Fitting a minibinder to a probable molybdenum cofactor guanylyltransferase

A surface that mixes charged and oily side chains poses an awkward problem: a binder has to cover the nonpolar patches without stranding the neighbouring charges away from water or a partner. The site on this target, a probable molybdenum cofactor guanylyltransferase from Bacteroidota, was such a surface. Its loops and helices set aromatic rings and leucines among arginines, lysines and glutamates.

Target sequence: MKEPKLKGLVLSGGRSTRMGRDKGSISYHGKSQREYLRELLVPFCQEVFISCNKEQIHDLDGFAVIEDSVEGQGPMIGILSAFQQDPGAAWLTVACDLPFLTQKTVDHLVTHRNASKLATAFHNPETGFPEPLITIWEPEARQSLLDFREAGYLCPRKVLINSDIELLEAVDKEELRNVNHAHEYETVIKKLEERAIFNKAF

The starting design was a three-helix minibinder of 83 residues: NMSKEEKEREEEEIYELEEEAEDIFRYLSLMMEELGEDNPDIQKIHRELQRVYRSFLGAEELRRKVEYLIRAALELLERLRRQ

The two are predicted to dock like this:
């Protein structure tokens, strides 16, 4: 069976009451998180898009974008809008709240992609569930995402929990640590600085 | 039947409450690293949070469970600090 083409989608951090600012505009690596993640996905995907809403599109000149085209709220809207644009593609989606993500983890996900399953995702040992913040969604996932959205559930994690997916162990579980609060931003910056010092010493 | 606006507000509240539950997981993970992964009180709260993620609760019931679990986690931390 021929595998669907793999396309990338950086899920733009919309407004969040926890963070107080656009998560995709935050700089952890000397550039916006959107730009950093887009660059991580380019080697693995036929094409990479930034997911955005109507208010964000003006800040994204120069990027390939997919504007929200599905009514509703929550993180699934970007994924569903990508499927609306290309329903035959598989979509590697990454959320901006993964500041520790590197090419190593993306490479592992793509290498172990199982196109015969609804999705390929990592097990998150902190929660005991699949991590929706970085996932390959196969075309068949579109209908499940729509069904859960219609039922009133906005988080893709419930779809992964209730579906036949390829579930992987992360190469480095620290790369899956997300950032949802302003105090976590300062902690993340400190840890990245410690990594730079450690690498320099060895 | 709820109005479209009321339904949208409930959906947003469910989403926000599930994000709060994720924060509790993260907090418990830090406690496990400090206090031990096999602590039975931490494991109990962790299992209840996992049940929240599997459930299809409305916003009112979800709020009660998340608030209870936040309170339980904080009480556990206070007890462990006194030891």
């Amino acid at each position: 069976m021929k595998e669907p083409k793999l396309k990338g989608l950086v899920l733009s951090g919309g407004r969040s009451t926890r963070m107080g600012r656009d998560k995709g505009s935050i700089s952890y690596h000397g550039k916006s998180q959107r730009e950093y993640l887009r660059e991580l996905l380019v080697p693995f995907c036929q094409e990479v898009f930034i997911s955005c809403n109507k208010e964000q599109i003006h800040d994204l000149d120069g990027f390939a974008v997919i504007e929200d085209s599905v009514e509703g709220q929550g993180p699934m809207i970007g994924i569903l809008s990508a499927f609306q644009q290309d329903p035959g593609a598989a979509w590697l989606t990454v959320a901006c709240d993964l500041p520790f993500l590197t090419q190593k983890t993306v490479d592992h996900l793509v290498t172990h992609r199982n196109a015969s399953k609804l999705a390929t995702a990592f097990h998150n040992p902190e929660t005991g569930f699949p991590e929706p913040l970085i996932t390959i969604w196969e075309p068949e996932a579109r209908q499940s995402l729509l069904d859960f959205r219609e039922a009133g559930y906005l988080c893709p994690r419930k779809v992964l929990i209730n579906s036949d997916i390829e579930l992987l162990e992360a190469v480095d579980k620290e790369e899956l640590r997300n950032v949802n609060h302003a105090h976590e931003y300062e902690t993340v910056i400190k840890k990245l600085e410690e990594r730079a010092i450690f690498n320099k010493a060895f | 039947n709820m109005s479209k606006e009321e339904k949208e507000r409930e959906e947003e509240e469910i989403y926000e409450l599930e994000e709060e539950a994720e924060d509790i997981f993260r907090y418990l993970s830090l406690m496990m690293e400090e206090l031990g992964e096999d602590n039975p009180d931490i494991q109990k709260i962790h299992r209840e949070l996992q049940r929240v993620y599997r459930s299809f609760l409305g916003a009112e019931e979800l709020r009660r469970k998340v608030e209870y679990l936040i309170r339980a986690a904080l009480e556990l931390l206070e007890r462990l600090r006194r030891q």

All structures and changes in binding described here were predicted, and none was measured. Each variant was made from the current lead, the best design up to that point, and compared with it. Substitutions always refer to the binder.

Variant 1. E11D/E22S was predicted to be strongly deleterious. Both positions lay on the binder's first helix, where E11 had formed a salt bridge with target R149 and rested against G152 and L154. Binder E22 had paired with target R157 and hydrogen bonded to N178, although it also sat near the like charge of E131. The variant could not be placed reliably on the target, and this pair alone did not show which shortened side chain was responsible.

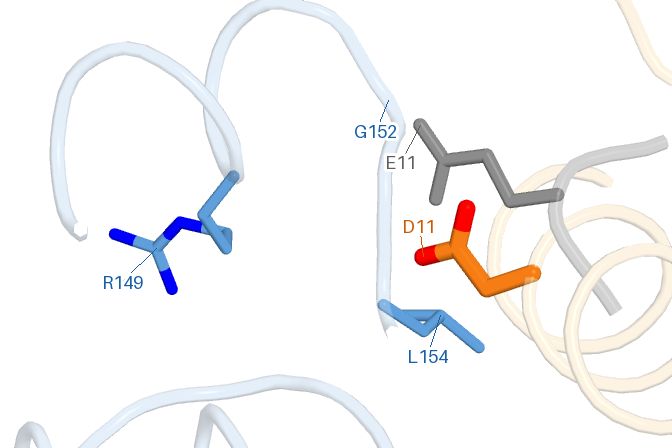
E11D beside target R149, G152 and L154, with the old side chain in gray, the new one in orange and target residues in blue. Dashes in these pictures mark polar contacts in a single prediction; some don't hold up in repeat predictions, and the text doesn't count them.

Variant 2. With E11L, predicted binding was much weaker. Leucine offered nonpolar surface for target G152 and L154, but it had no charge to pair with R149, and no dependable bound arrangement emerged. Its branched end may have been too bulky for this stretch of the target.

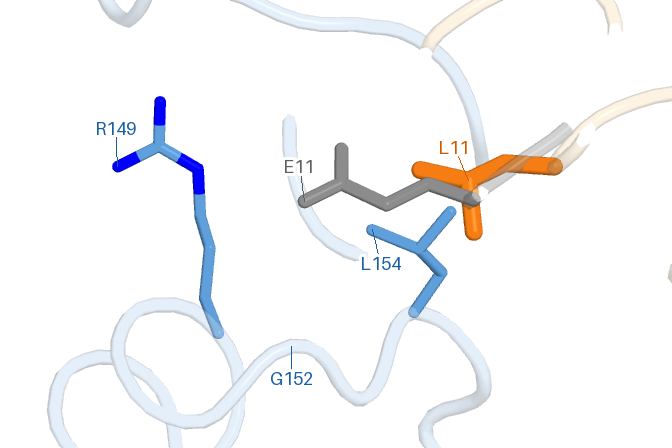
E11L with target R149, G152 and L154.

Variant 3. E11D alone was predicted to diminish binding sharply, so this substitution did not need E22S to do harm. The binder's placement was again uncertain. Aspartate kept the negative charge on a chain one carbon shorter, which may have held it close to target G152 and L154 without a good reach to R149.

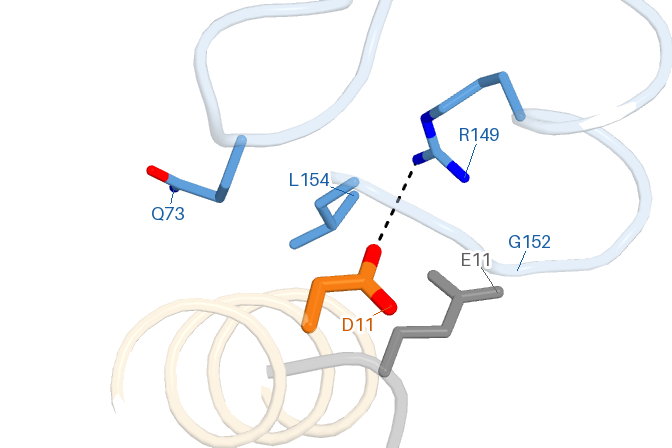
E11D among target Q73, R149, G152 and L154.

Variant 4. E11S/F56I was predicted to be deleterious. Serine removed the charge that had paired with target R149. Isoleucine replaced an aromatic ring, in the loop after the binder's second helix, that had nestled against target F148, Y153 and K158. With no trustworthy model of the complex, the cost could not be assigned to either change.

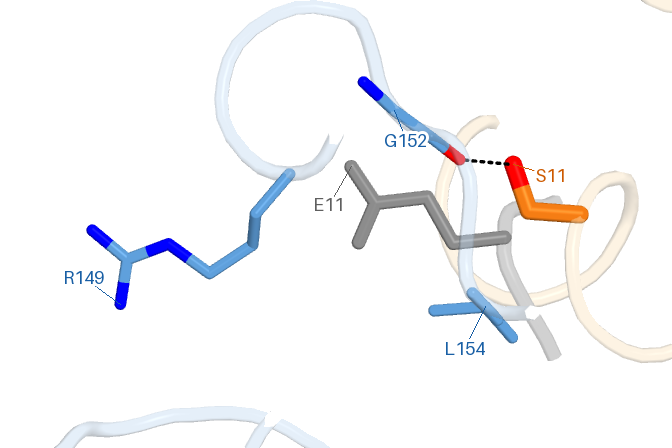
E11S near target R149, G152 and L154.

Variant 5. E67D was predicted to be neutral. On the binder's third helix, E67 had lacked a consistent partner, whereas D67 formed a salt bridge with target R195. The binder shifted, bringing its I14, Y27 and L30 against target Y153, I189 and Y185, respectively. Meanwhile binder E22 lost its hydrogen bond to target N178, and binder D23 let go of target H181. The gains and losses apparently cancelled, and the starting design remained the current lead.

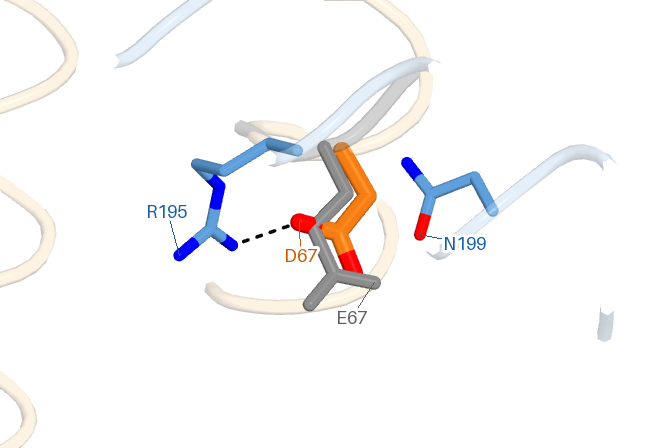
E67D with target R195 and N199, the old binder laid onto the new pose.

Variant 6. Predicted binding was far weaker with F56R, and the complex had no well-defined arrangement. The phenylalanine had lain among target F148, Y153 and K158. Arginine probably suited that spot poorly because it removed a nonpolar ring and brought a positive charge close to the lysine.

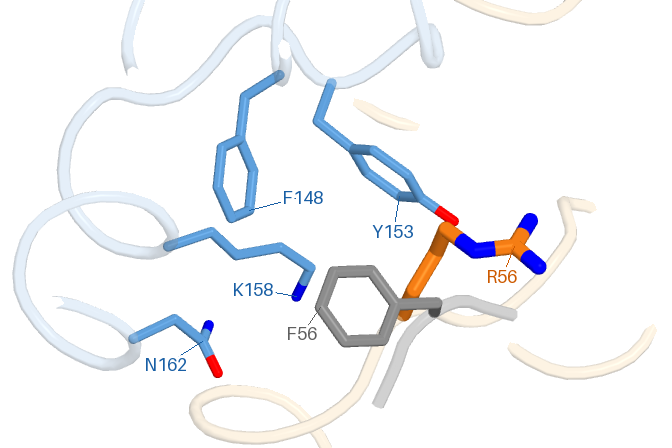
F56R beside target F148, Y153, K158 and N162, the variant laid onto the earlier design's pose.

Variant 7. R54H was predicted to be highly deleterious. On the binder's second helix, R54 had leaned on target F129 without forming a salt bridge, which suggested that its hydrocarbon stem was the useful part. A short, polar imidazole may have been a poor replacement, though the variant's position was too uncertain to confirm this.

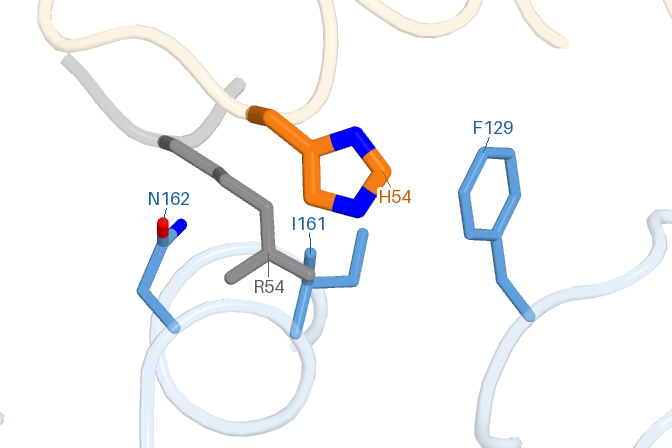
R54H with target F129, I161 and N162.

Variant 8. E11A was predicted to boost binding greatly, and it became the current lead. Alanine gave up the salt bridge to target R149 but stayed against G152 and L154. The binder moved so that its I14 met target Y153, its Y27 met target I189, and its E20 paired with target R195, while its E22 and D23 lost their links to target N178 and H181. A methyl group plausibly let the helix settle close to the target's glycine-containing loop. On that reading, leucine had been too large and aspartate too polar, while glutamate had partly paid for its size with the salt bridge. Serine, small but polar, had been tried only alongside another substitution.

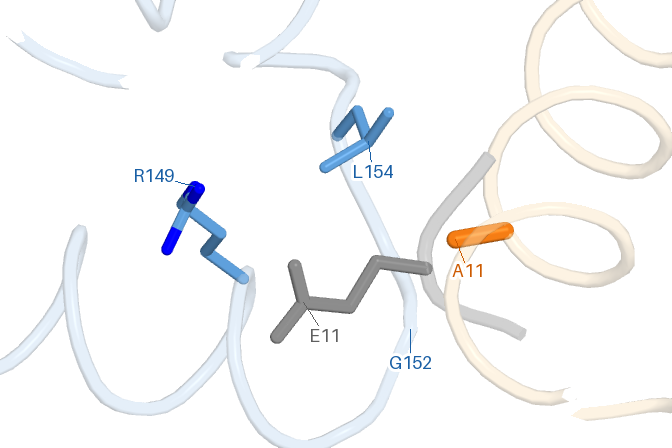
E11A beside target R149, G152 and L154.

Variant 9. E33L was predicted to diminish binding. Neither the glutamate nor the leucine at this first-helix position touched the target consistently, so the contacts did not explain the result.

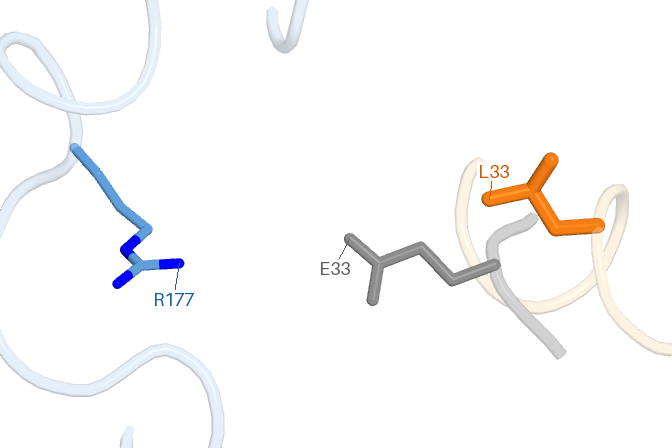
E33L shown with target R177.

Variant 10. E18Y/E19D left predicted binding about the same and was not carried forward. Binder E18 had formed a salt bridge with target K158; the tyrosine instead hydrogen bonded to that lysine and lay against both it and Y153. Binder E19 had only grazed target S16, whereas D19 paired with target R18. As the binder shifted, its D23 also paired with that arginine and its Y53 hydrogen bonded to target R157, but contacts with target I189, L192 and R195 were lost. One part of the interface seemed to gain at another's expense.

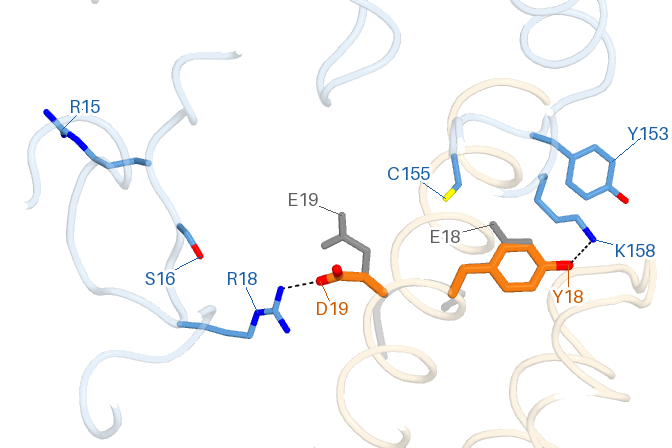
E18Y/E19D among target R15, S16, R18, Y153, C155 and K158.

Variant 11. Y15E made predicted binding much weaker. The tyrosine, on the binder's first helix, had spread across target P75, L154 and C155, while glutamate reached only L154. Binder Y27 also parted from target I189. The likely cost was uncovering a largely nonpolar patch and placing a charge beside it.

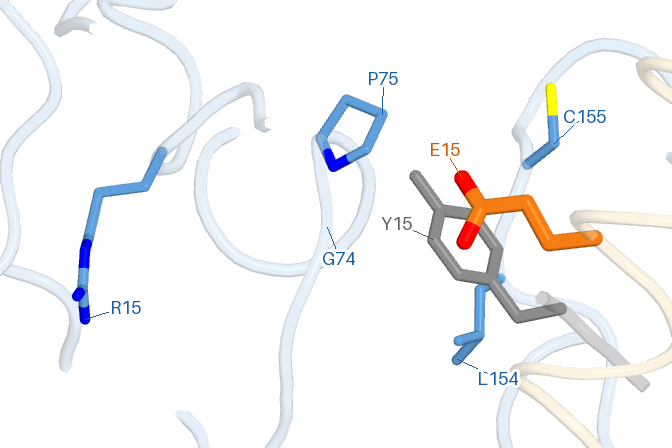
Y15E with target R15, G74, P75, L154 and C155.

Variant 12. E18R was predicted to be strongly deleterious, and it yielded no credible bound structure. The substitution reversed the charge that had paired with target K158. Repulsion from the lysine was a reasonable explanation, and it fitted the earlier tolerance of an uncharged tyrosine here, albeit in combination with E19D.

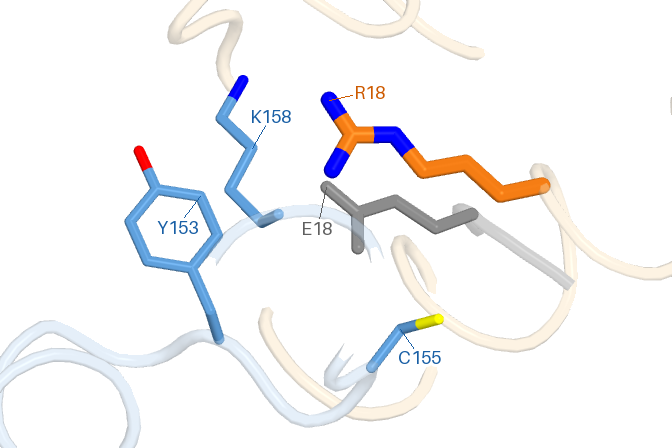
E18R near target Y153, C155 and K158.

Variant 13. L30F was predicted to be neutral, and the current lead kept its leucine. Both side chains reached from the binder's first helix to target Y185. The larger ring found no additional partner, suggesting that leucine already supplied the nonpolar surface this spot could use.

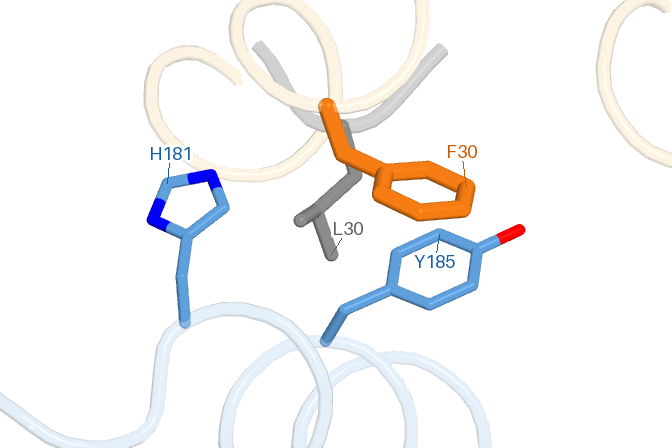
L30F beside target H181 and Y185.

Variant 14. With L57N, predicted binding was essentially unchanged. The backbone of binder L57 had hydrogen bonded to target Y153, but asparagine made no lasting contact. In the same loop, S55 lost its backbone hydrogen bond to target K158 and F56 left target F148, and the salt bridge from binder E18 also disappeared. New contacts from binder F25, R26 and Y53 to target E126, H181 and R157, respectively, may have compensated. The substitution was not kept.

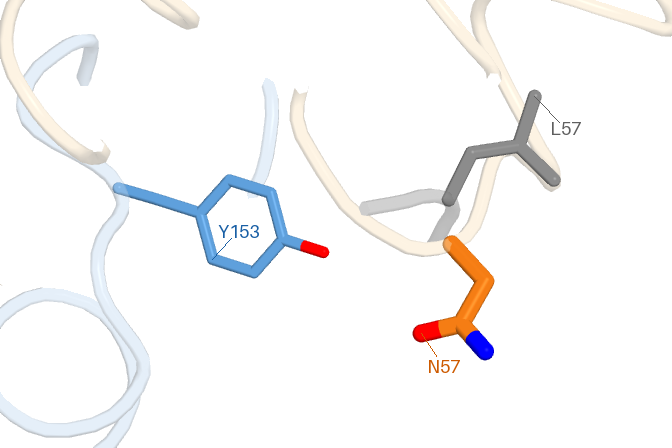
L57N with target Y153.

Variant 15. R54I was predicted to be beneficial, and it joined E11A in the current lead. Isoleucine rested on target F129 as arginine had, and elsewhere binder E19 and D23 gained salt bridges to target R18. Taken with the histidine result, this suggested that the target's ring favored an aliphatic partner, which isoleucine supplied without a charge. The distant salt bridges may also have contributed.

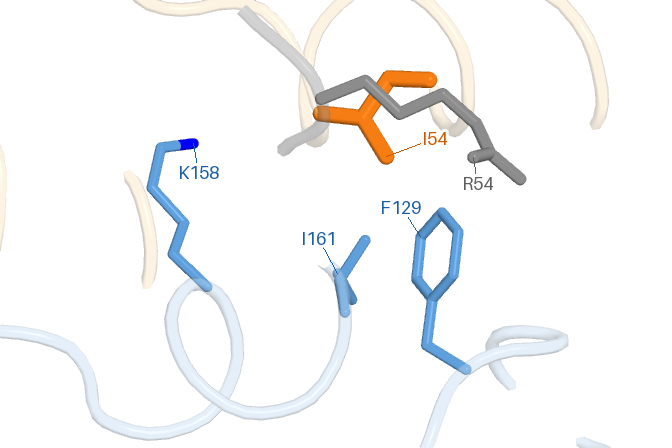
R54I beside target F129, K158 and I161.

Variant 16. Y15R was predicted to diminish binding severely. In the current lead, the tyrosine covered target G74, P75, L154 and C155, whereas arginine merely brushed Q73 and L154. The binder shifted, and its S29 and H46 lost their contacts with target E126. Binder Y27 reached target V188 and binder E22 moved away from the like charge of target E131, but these changes evidently fell short. Since both charges had fared badly at position 15, the ring's broad contact was probably what mattered.

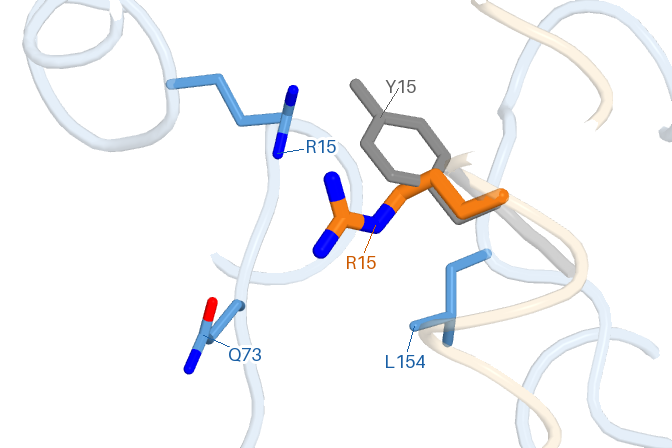
Y15R with target R15, Q73 and L154, the old binder laid onto the new pose.

Variant 17. Predicted binding was stronger with Y27L/E67D, and both substitutions were kept. Binder Y27 had no longer been making steady contact in the current lead, whereas L27 fitted against Y185, I189 and L192 along a target helix. Binder D67, unlike the unpartnered glutamate, formed a salt bridge with target R195 and both touched and hydrogen bonded to N199. Binder E34 also gained a hydrogen bond to target Y185, and binder L77 met target I189. Leucine plausibly suited the helix's oily face and the shorter acid its polar edge. E67D had been neutral alone, but in a different background, so neither substitution could be given sole credit.

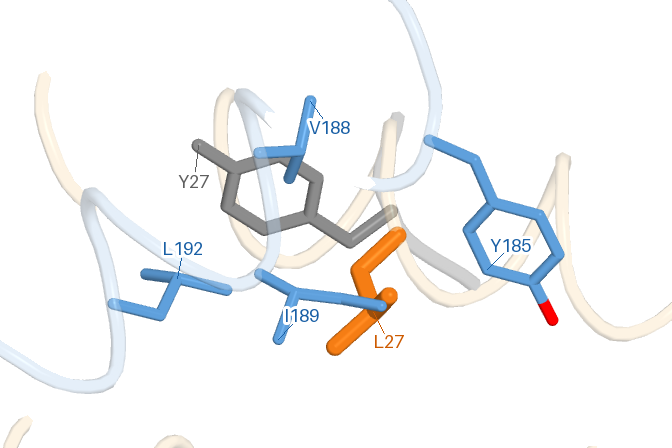
Y27L with target Y185, V188, I189 and L192, the old binder laid onto the new pose.

The best design overall carried E11A/Y27L/R54I/E67D. Its predicted binding was far stronger than that of the starting design, and its interface was modelled with confidence.

Final sequence: NMSKEEKEREAEEIYELEEEAEDIFRLLSLMMEELGEDNPDIQKIHRELQRVYISFLGAEELRRKVDYLIRAALELLERLRRQ

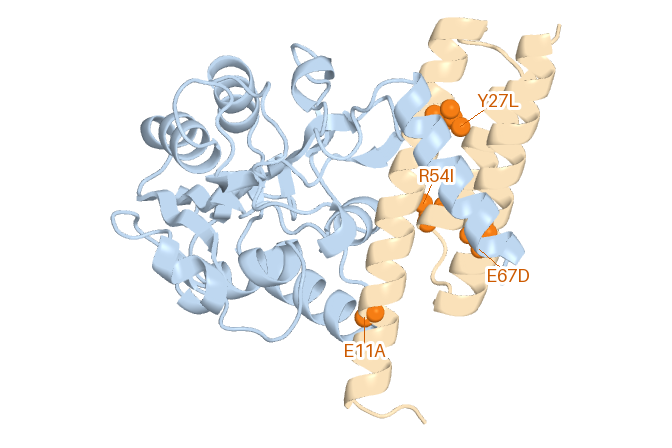
The whole final complex, with the target in pale blue, the binder in pale orange and the side chains that differ from the start as orange spheres.

For this target, the predictions favored nonpolar side chains sized to each patch. On the binder, that meant a small alanine at position 11 against target G152 and L154, a tyrosine at 15 over target P75, L154 and C155, an aliphatic isoleucine at 54 on target F129, and a phenylalanine at 56 among target F148, Y153 and K158. In the best model, binder leucines 27, 30, 74 and 77, together with I70, covered the target helix bearing Y185, I189 and L192.

Around those patches, the favored design met the target's positive charges with acids: binder E18 faced K158, E22 faced R157, D23 faced K191, and E20 and D67 faced R195. Not all of these pairs were tested separately, and position 11 showed that a salt bridge could be worth giving up. The predictions argued against leucine or aspartate at binder position 11, either charge at 15, histidine at 54, leucine at 33, and arginine at 18 or 56, where it would face the target's K158.